Minibinder variants against carbonyl reductase [NADPH] 1

The target is carbonyl reductase [NADPH] 1, a vertebrate enzyme that reduces carbonyl compounds. The sequence used here may cover only part of the protein. The site consists of exposed strand edges and the largely hydrophobic surface around them, bordered by more polar loops.

Target sequence: MQQLQAEGLSPRCHQLDINDLQSIRALRDFLKKEYGGLDVLVNNAGISFNTPDPTLFHVQAEVTRKTNFFGTQDVCTELLPLIKPHGRVVNVSSFQSLRALHKCSPKLQEKFRSETITEEELVGLMNKSMEDTKNGVHQKEGWPDTAYGVTKIGVTVLSRIHARKLSEQRRGDKILLNACCPG

Starting binder, 65 residues: SRIRRQLQVLIRELERRAEEENSEPLRDLVRYLRRFAERFGDDPRLRKIIFFFGGEAIILDADPN

The two are predicted to dock like this:
Amino acid sequence: MQQLQAEGLSPRCHQLDINDLQSIRALRDFLKKEYGGLDVLVNNAGISFNTPDPTLFHVQAEVTRKTNFFGTQDVCTELLPLIKPHGRVVNVSSFQSLRALHKCSPKLQEKFRSETITEEELVGLMNKSMEDTKNGVHQKEGWPDTAYGVTKIGVTVLSRIHARKLSEQRRGDKILLNACCPG
Amino acid sequence: SRIRRQLQVLIRELERRAEEENSEPLRDLVRYLRRFAERFGDDPRLRKIIFFFGGEAIILDADPN
Repeated sequence: MQQLQAEGLSPRCHQLDINDLQSIRALRDFLKKEYGGLDVLVNNAGISFNTPDPTLFHVQAEVTRKTNFFGTQDVCTELLPLIKPHGRVVNVSSFQSLRALHKCSPKLQEKFRSETITEEELVGLMNKSMEDTKNGVHQKEGWPDTAYGVTKIGVTVLSRIHARKLSEQRRGDKILLNACCPG
Repeated sequence: SRIRRQLQVLIRELERRAEEENSEPLRDLVRYLRRFAERFGDDPRLRKIIFFFGGEAIILDADPN
């Protein structure tokens, strides 16, 4: 940070609790007031356990699902109206989503690959995944043994749903929305 | 460009953190940011870019303050 400040390159930082809708809305209002809009939004809401925290795996899995999927959903919902024409929204996903999808039961794979899945149905699947993991039955219910991978399936499918809605609701604005698997 | 330089500093900080924490999400992010910097780091049309990481939003701005 010192080098950035010395060169006038300091990025502005805004506090955000991605699990708090009021915090997301405060950021939205700040961005609208200060900038009027955005050219690019890159959303990587992934929880990092930056501190050496011996948090149990199931707690880490639940926090990761809440943050990565639901946080991404909320940020997209609240900030998408600020994206300027010809803008771009990228939700960072992972190649682990592809591996996790292949390990899902055929029934779950069909649901996630559906071209008509609704956002409400996807939310239901993310909630069911979290409940099944908490109850120790996720494998029996057809989920693979990766919380991160399952969450990234959700982000990828969500991006497809939002891109479809965007093409309908902001036709002509030429905004691109996609998931990116940097992997 | 100003955005490219800001991205390079951010990438270095996140790369160090990813290594220290052995964090797969941070490694994915670093890979994405490198590709973003290559493709868009000098694009004059990109003036305001927002990255969300963990508990903060980081704003890159092409305009001098």

The binder has two helices followed by two strands. Its first strand pairs with the target backbone from D39 to N44, and its second with target R12 and H14. Its first helix lies by the target's N-terminus, while its second reaches across target V40, V42 and V90 toward Y148. All structures and binding outcomes here come from prediction, and none has been measured. Each candidate is built on the best design so far and compared with it.

Candidate 1. The binder takes the swap R17→I, at a first-helix position with no lasting target contact. The predicted outcome for binding is a decline. The variant cannot be placed on the target with confidence, so its contacts offer no explanation. One possibility is that isoleucine, branched close to the backbone, suits this helix less than arginine does. The swap is dropped.

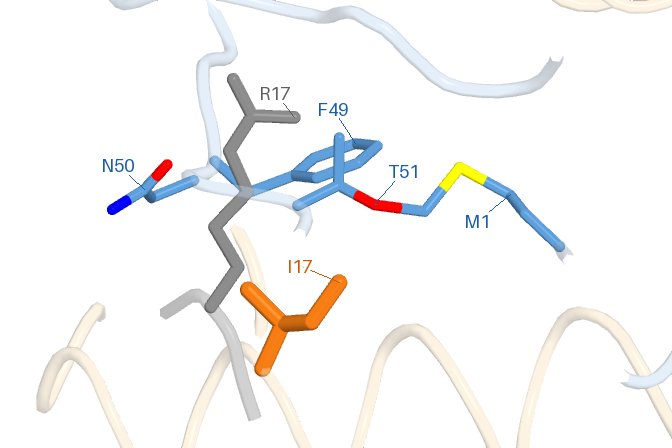
Binder swap R17→I, with the old side chain in gray, the new one in orange, and target M1, F49, N50 and T51 in blue. In every panel, a dashed line is a polar contact in that particular model; the text goes by what most predictions agree on, which may be fewer bonds.

Candidate 2. V9→I and E20→R both alter the first helix, where V9 rests on target L4 and E20 has no regular partner. With these in place, the binder is predicted to match the best design so far. I9 reaches target L9 as well as L4, and R20 remains unengaged. The added hydrophobic contact seems to count for little in this pairing, and neither swap is kept.

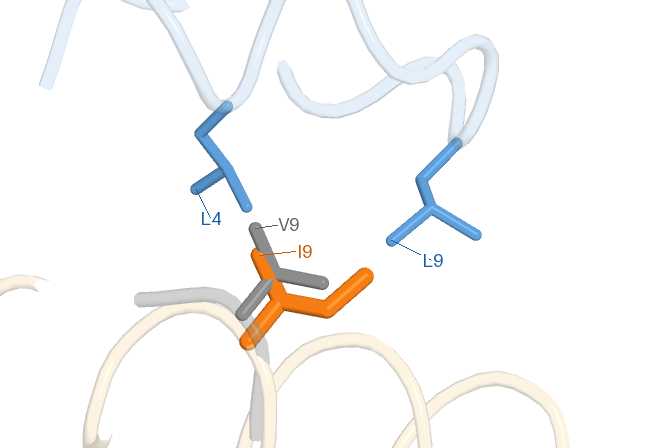
Binder swap V9→I beside target L4 and L9.

Candidate 3. Binder Y32, in the second helix, lies against target V42, V90, V92, C180 and P182, and binder loop residue E56 meets target C13. With Y32→L and E56→S, the binder likely ranks below the best design so far in predicted binding. L32 only grazes target V42, and S56 skims C13, H14 and L16. The second helix also loses contacts with target Y148 and N44. Leucine probably cannot cover the patch that the aromatic ring spans, though the serine may share the blame. Both swaps are dropped.

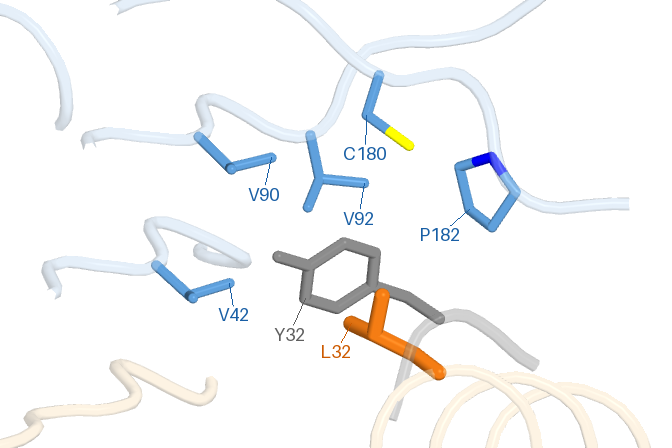
Binder swap Y32→L with target V42, V90, V92, C180 and P182.

Candidate 4. Q6→R replaces a first-helix residue that touches target L9 and hydrogen-bonds to its backbone, and G55→V replaces a loop residue whose backbone bonds to target L16. According to the prediction, the pair makes the binder no better or worse at holding the target. R6 still touches L9 but bonds to the backbone of target G8, and V55 keeps the bond to L16. Contacts gained and lost along the helices may roughly cancel. Neither swap is kept.

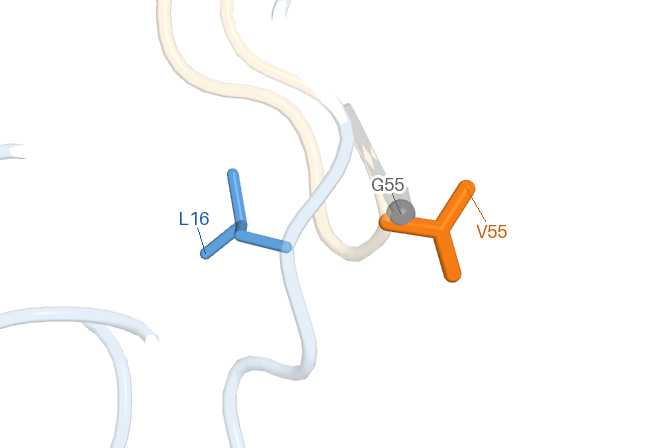
Binder swap G55→V next to target L16.

Candidate 5. The swap R5→L is made in the first helix, where the arginine leans on target L9. The computed outcome is no change in binding. Leucine leans on the same residue, which suggests that either side chain's carbon atoms can serve there. The binder keeps R5.

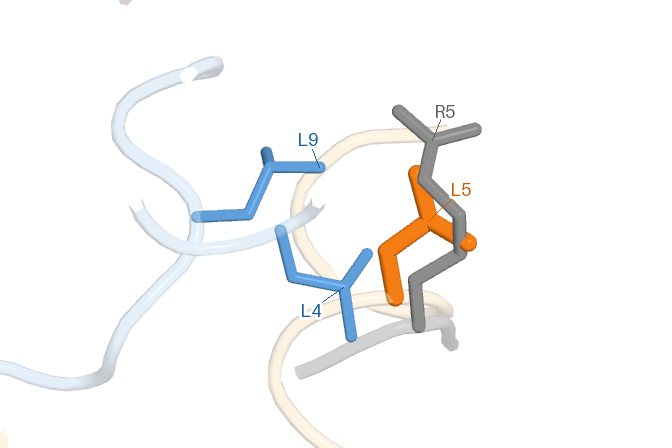
Binder swap R5→L with target L4 and L9.

Candidate 6. Binder E13 contacts target M1, and binder R31 lies on target P182 and G183. With E13→M and R31→T in place, the binder is expected to perform on a par with the best design so far. M13 still meets M1, and T31 retains P182 but not G183. Neither original side chain forms a salt bridge with the target, which may be why removing their charges is tolerated. The swaps are not carried forward.

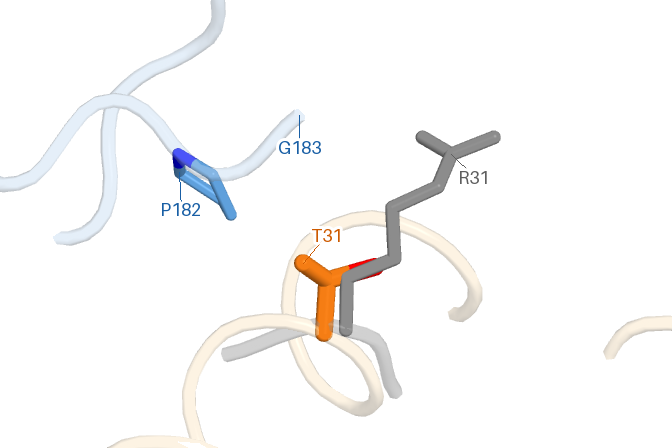
Binder swap R31→T near target P182 and G183.

Candidate 7. The binder's terminal residue, N65, makes no persistent contact with the target. With N65→S, the modelled binder likely ranks alongside the best design so far. Serine is equally unengaged, so this exchange of small polar residues probably lies outside the interface. N65 stays.

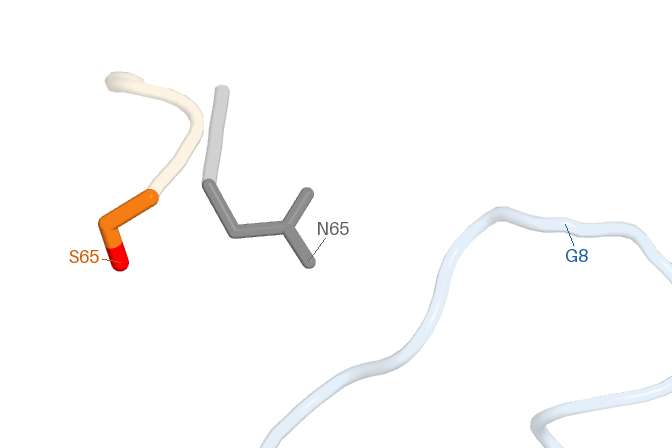
Binder swap N65→S, shown with target G8.

Candidate 8. Binder loop residue L46 touches target V40, and I50, in the first strand, sits among target L31, L38 and L41. According to the prediction, L46→F and I50→L together make the binder far better at holding the target. F46 covers target R88 as well as V40. L50 gives up L31 but keeps L38, L41 and its backbone bonds to target V40 and V42. The gain comes even though binder R45 now sits near the similarly charged target R88. An aromatic ring can stack favorably on arginine, and leucine may fit its hollow more easily, but the two effects cannot be separated. Both swaps are carried forward.

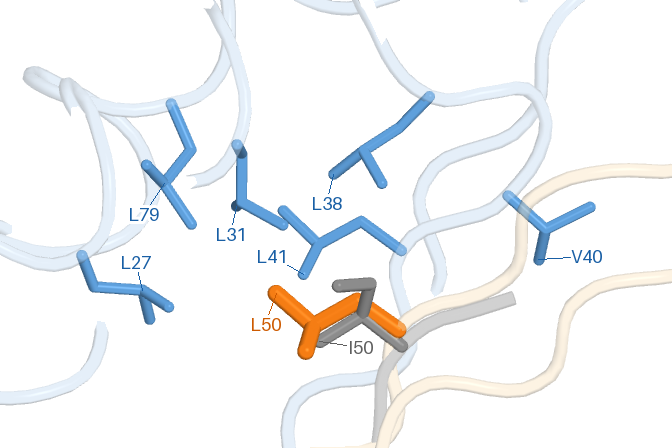
Binder swap I50→L among target L27, L31, L38, V40, L41 and L79.

Candidate 9. The binder takes D28→E and L60→Q. D28, in the second helix, only brushes target S93, S94, Y148 and P182, while L60, in the second strand, rests on target P11. The predicted outcome is a large decline in binding. E28 hydrogen-bonds to S94 and Y148, but Q60 hardly reaches P11. Losing hydrophobic cover on the proline may be costly, or the longer glutamate may fit poorly despite its bonds. Both swaps are dropped.

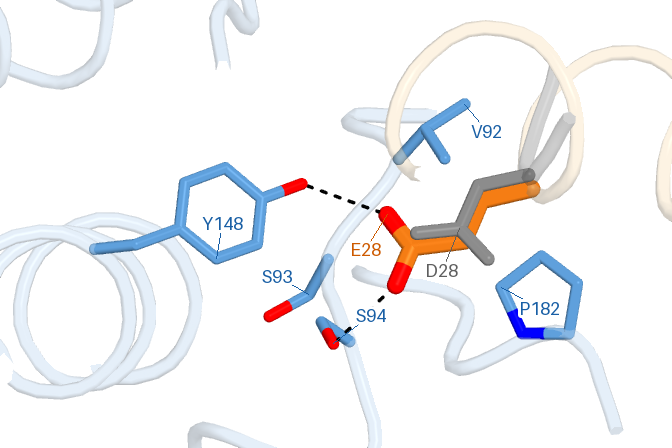
Binder swap D28→E with target V92, S93, S94, Y148 and P182.

Candidate 10. Binder I59 pairs with the backbone of target R12, and its side chain meets R12, L31 and Y35. With I59→F in place, predicted binding matches that of the best design so far. F59 keeps the pairing but trades side-chain contact with R12 for target L38, which binder K48 stops touching. The ring appears to redistribute packing without improving it, and it is not kept.

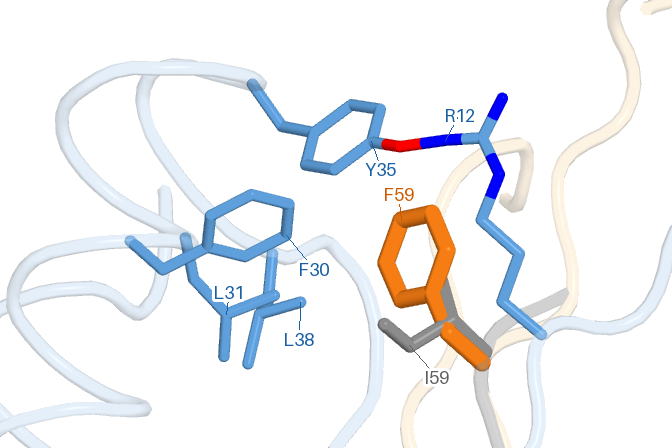
Binder swap I59→F with target R12, F30, L31, Y35 and L38.

Candidate 11. Binder F52, in the first strand, fills a pocket lined by target L16, I18, N43, A45 and V75. With F52→I, the binder likely ranks above the best design so far in computed binding. I52 contacts target L16, L41 and V75 and preserves the backbone bonds to V42 and N44. Isoleucine favors strand geometry, and its smaller bulk may let the paired strands settle together. The swap is carried forward.

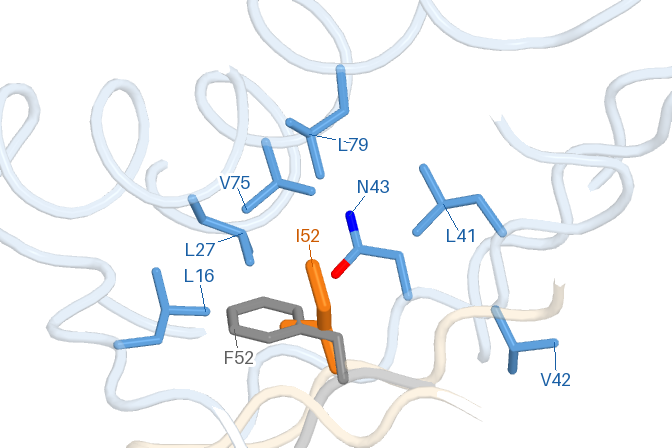
Binder swap F52→I among target L16, L27, L41, V42, N43, V75 and L79.

Candidate 12. Binder K48 lies along target Y35 and L38, with its backbone bonded to D39 and V40. According to the prediction, K48→Q leaves the binder's hold on the target about the same. Q48 retains these contacts and adds a hydrogen bond to target K84. Elsewhere, binder R12 gains a salt bridge to target E7, while binder I58 and L60 leave target P11, so gains and losses may balance. K48 stays.

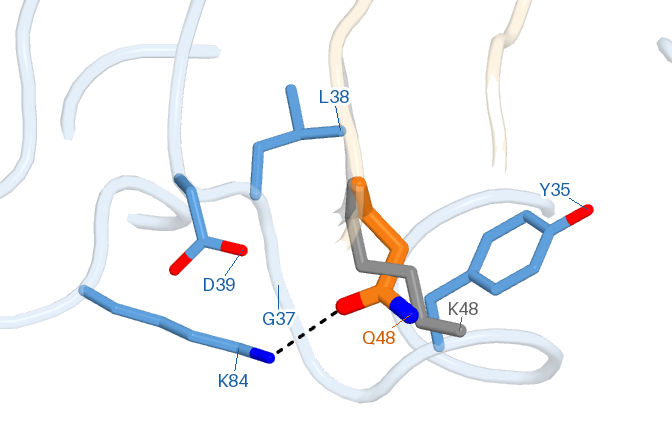
Binder swap K48→Q with target Y35, G37, L38, D39 and K84.

Candidate 13. The swaps V9→I and F53→P are made together. V9 touches target L4, and F53, in the loop between the strands, makes only glancing contact with target N44 and A45. The predicted outcome for binding is an improvement. I9 moves onto target L9 and P11, and the backbone of P53 hydrogen-bonds to N44. Binder D28 gains a bond to target S94, while binder G55 loses its bond to target L16. Proline may stiffen the turn in a useful shape. V9→I brings no evident gain in candidate 2, which hints at the proline, but neither swap is tested alone. Both are carried forward.

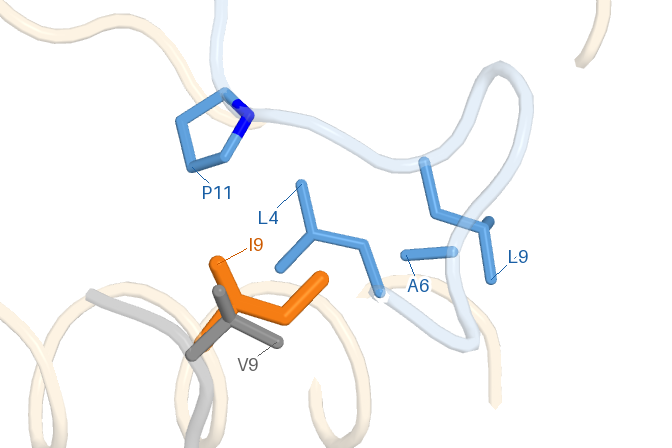
Binder swap V9→I with target L4, A6, L9 and P11.

Candidate 14. The side chain of binder I59 now sits against target L31 and Y35. With I59→T in place, the binder is predicted to equal the best design so far. T59 keeps the backbone pairing with target R12 and hydrogen-bonds to target H14 and Y35, but leaves L31. The polar bonds probably just repay the lost hydrophobic contact and the cost of shedding water. The swap is not kept.

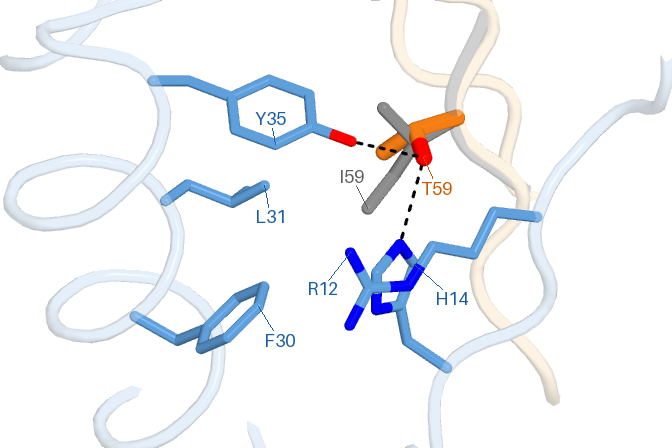
Binder swap I59→T with target R12, H14, F30, L31 and Y35.

Candidate 15. Binder R45 lies close to the positive charge of target R88, and binder K48 touches target Y35. With R45→F and K48→R, the modelled binder likely ranks below the best design so far. F45 settles on target H86, and R48 adds target L38 while keeping the lysine's contacts. Binder D61 loses contact with target Y35. Removing a like-charge pairing would ordinarily help, so the contacts do not clearly explain the result. Both swaps are dropped.

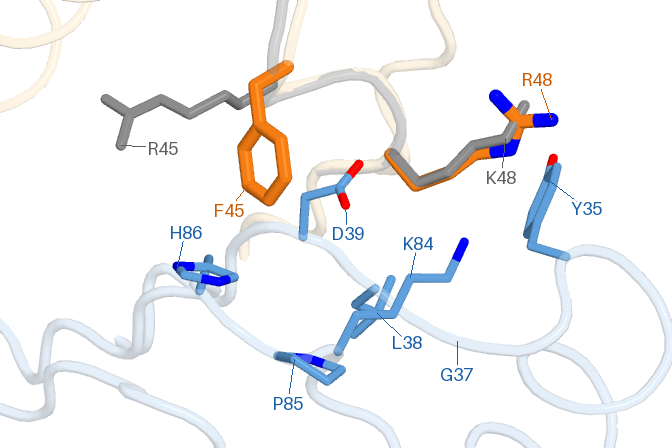
Binder swaps K48→R and R45→F with target Y35, L38, D39, K84 and H86.

Candidate 16. Binder F51, in the first strand, rests on target V42. According to the prediction, F51→V makes the binder better at holding the target. V51 still meets V42, binder L33 now joins it there, and binder Q6 reaches target P11. Valine suits a strand, and removing the ring may give the second helix room to close in. The swap is carried forward.

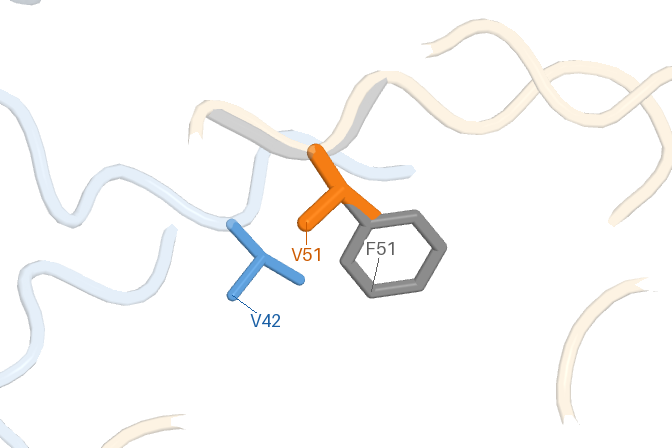
Binder swap F51→V against target V42.

Candidate 17. The binder takes R45→K, at the loop position near target R88. The expected outcome for binding is no change. K45 lightly touches target D39 and H86 and no longer crowds R88, while binder Q6 loses target P11. The nearby like charge therefore seems to cost little, and R45 stays.

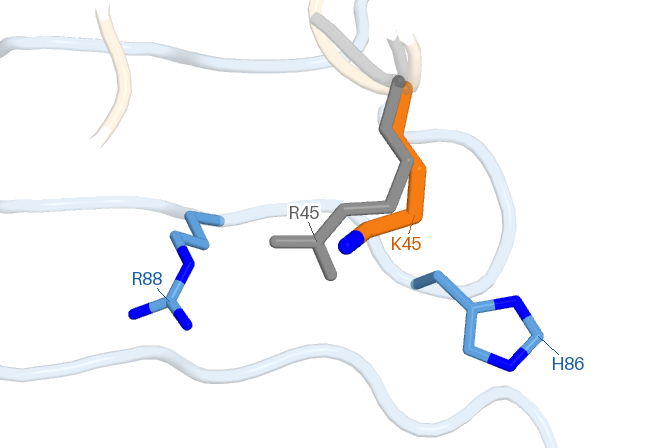
Binder swap R45→K with target H86 and R88.

The best design overall is candidate 16, which carries V9→I, L46→F, I50→L, F51→V, F52→I and F53→P. Its predicted binding is far better than that of the start, and its interface is modelled with confidence.

Final sequence: SRIRRQLQILIRELERRAEEENSEPLRDLVRYLRRFAERFGDDPRFRKILVIPGGEAIILDADPN

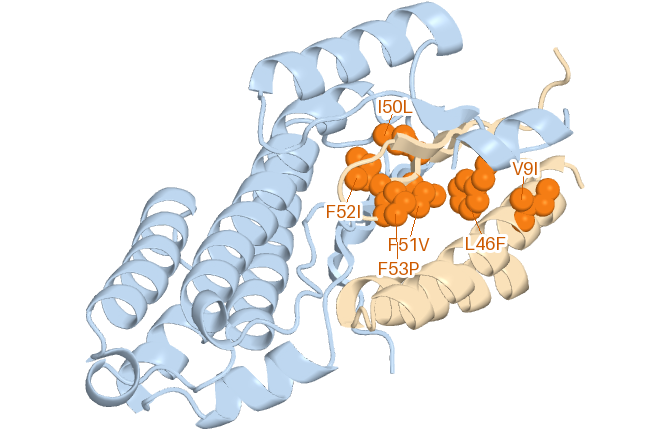
The whole final complex, with the target in pale blue, the binder in pale orange, and side chains that differ from the start as orange spheres.

The predictions favor a binder whose residues 48 to 52 pair with the target backbone from D39 to N44, while residues 57 and 59 pair with target H14 and R12. The first strand does best with compact hydrophobic side chains. Valine at 51, on target V42, and isoleucine at 52, toward target L16 and V75, each outrank phenylalanine. Phenylalanine at 46, against target V40 and R88, is favored together with leucine at 50, against target L38 and L41. Proline at 53 and isoleucine at 9 are likewise supported only as a pair.

Around the strands, the favored design keeps an aromatic Y32 over target V42, V90 and C180, a short acidic D28 by target S94 and Y148, and a hydrophobic L60 on target P11. Binder position 59 accepts aliphatic, aromatic or small polar side chains, and extra hydrogen bonds from positions 48 or 59 bring no predicted gain. The predictions argue against R17→I and against the pairs Y32→L with E56→S, R45→F with K48→R, and especially D28→E with L60→Q.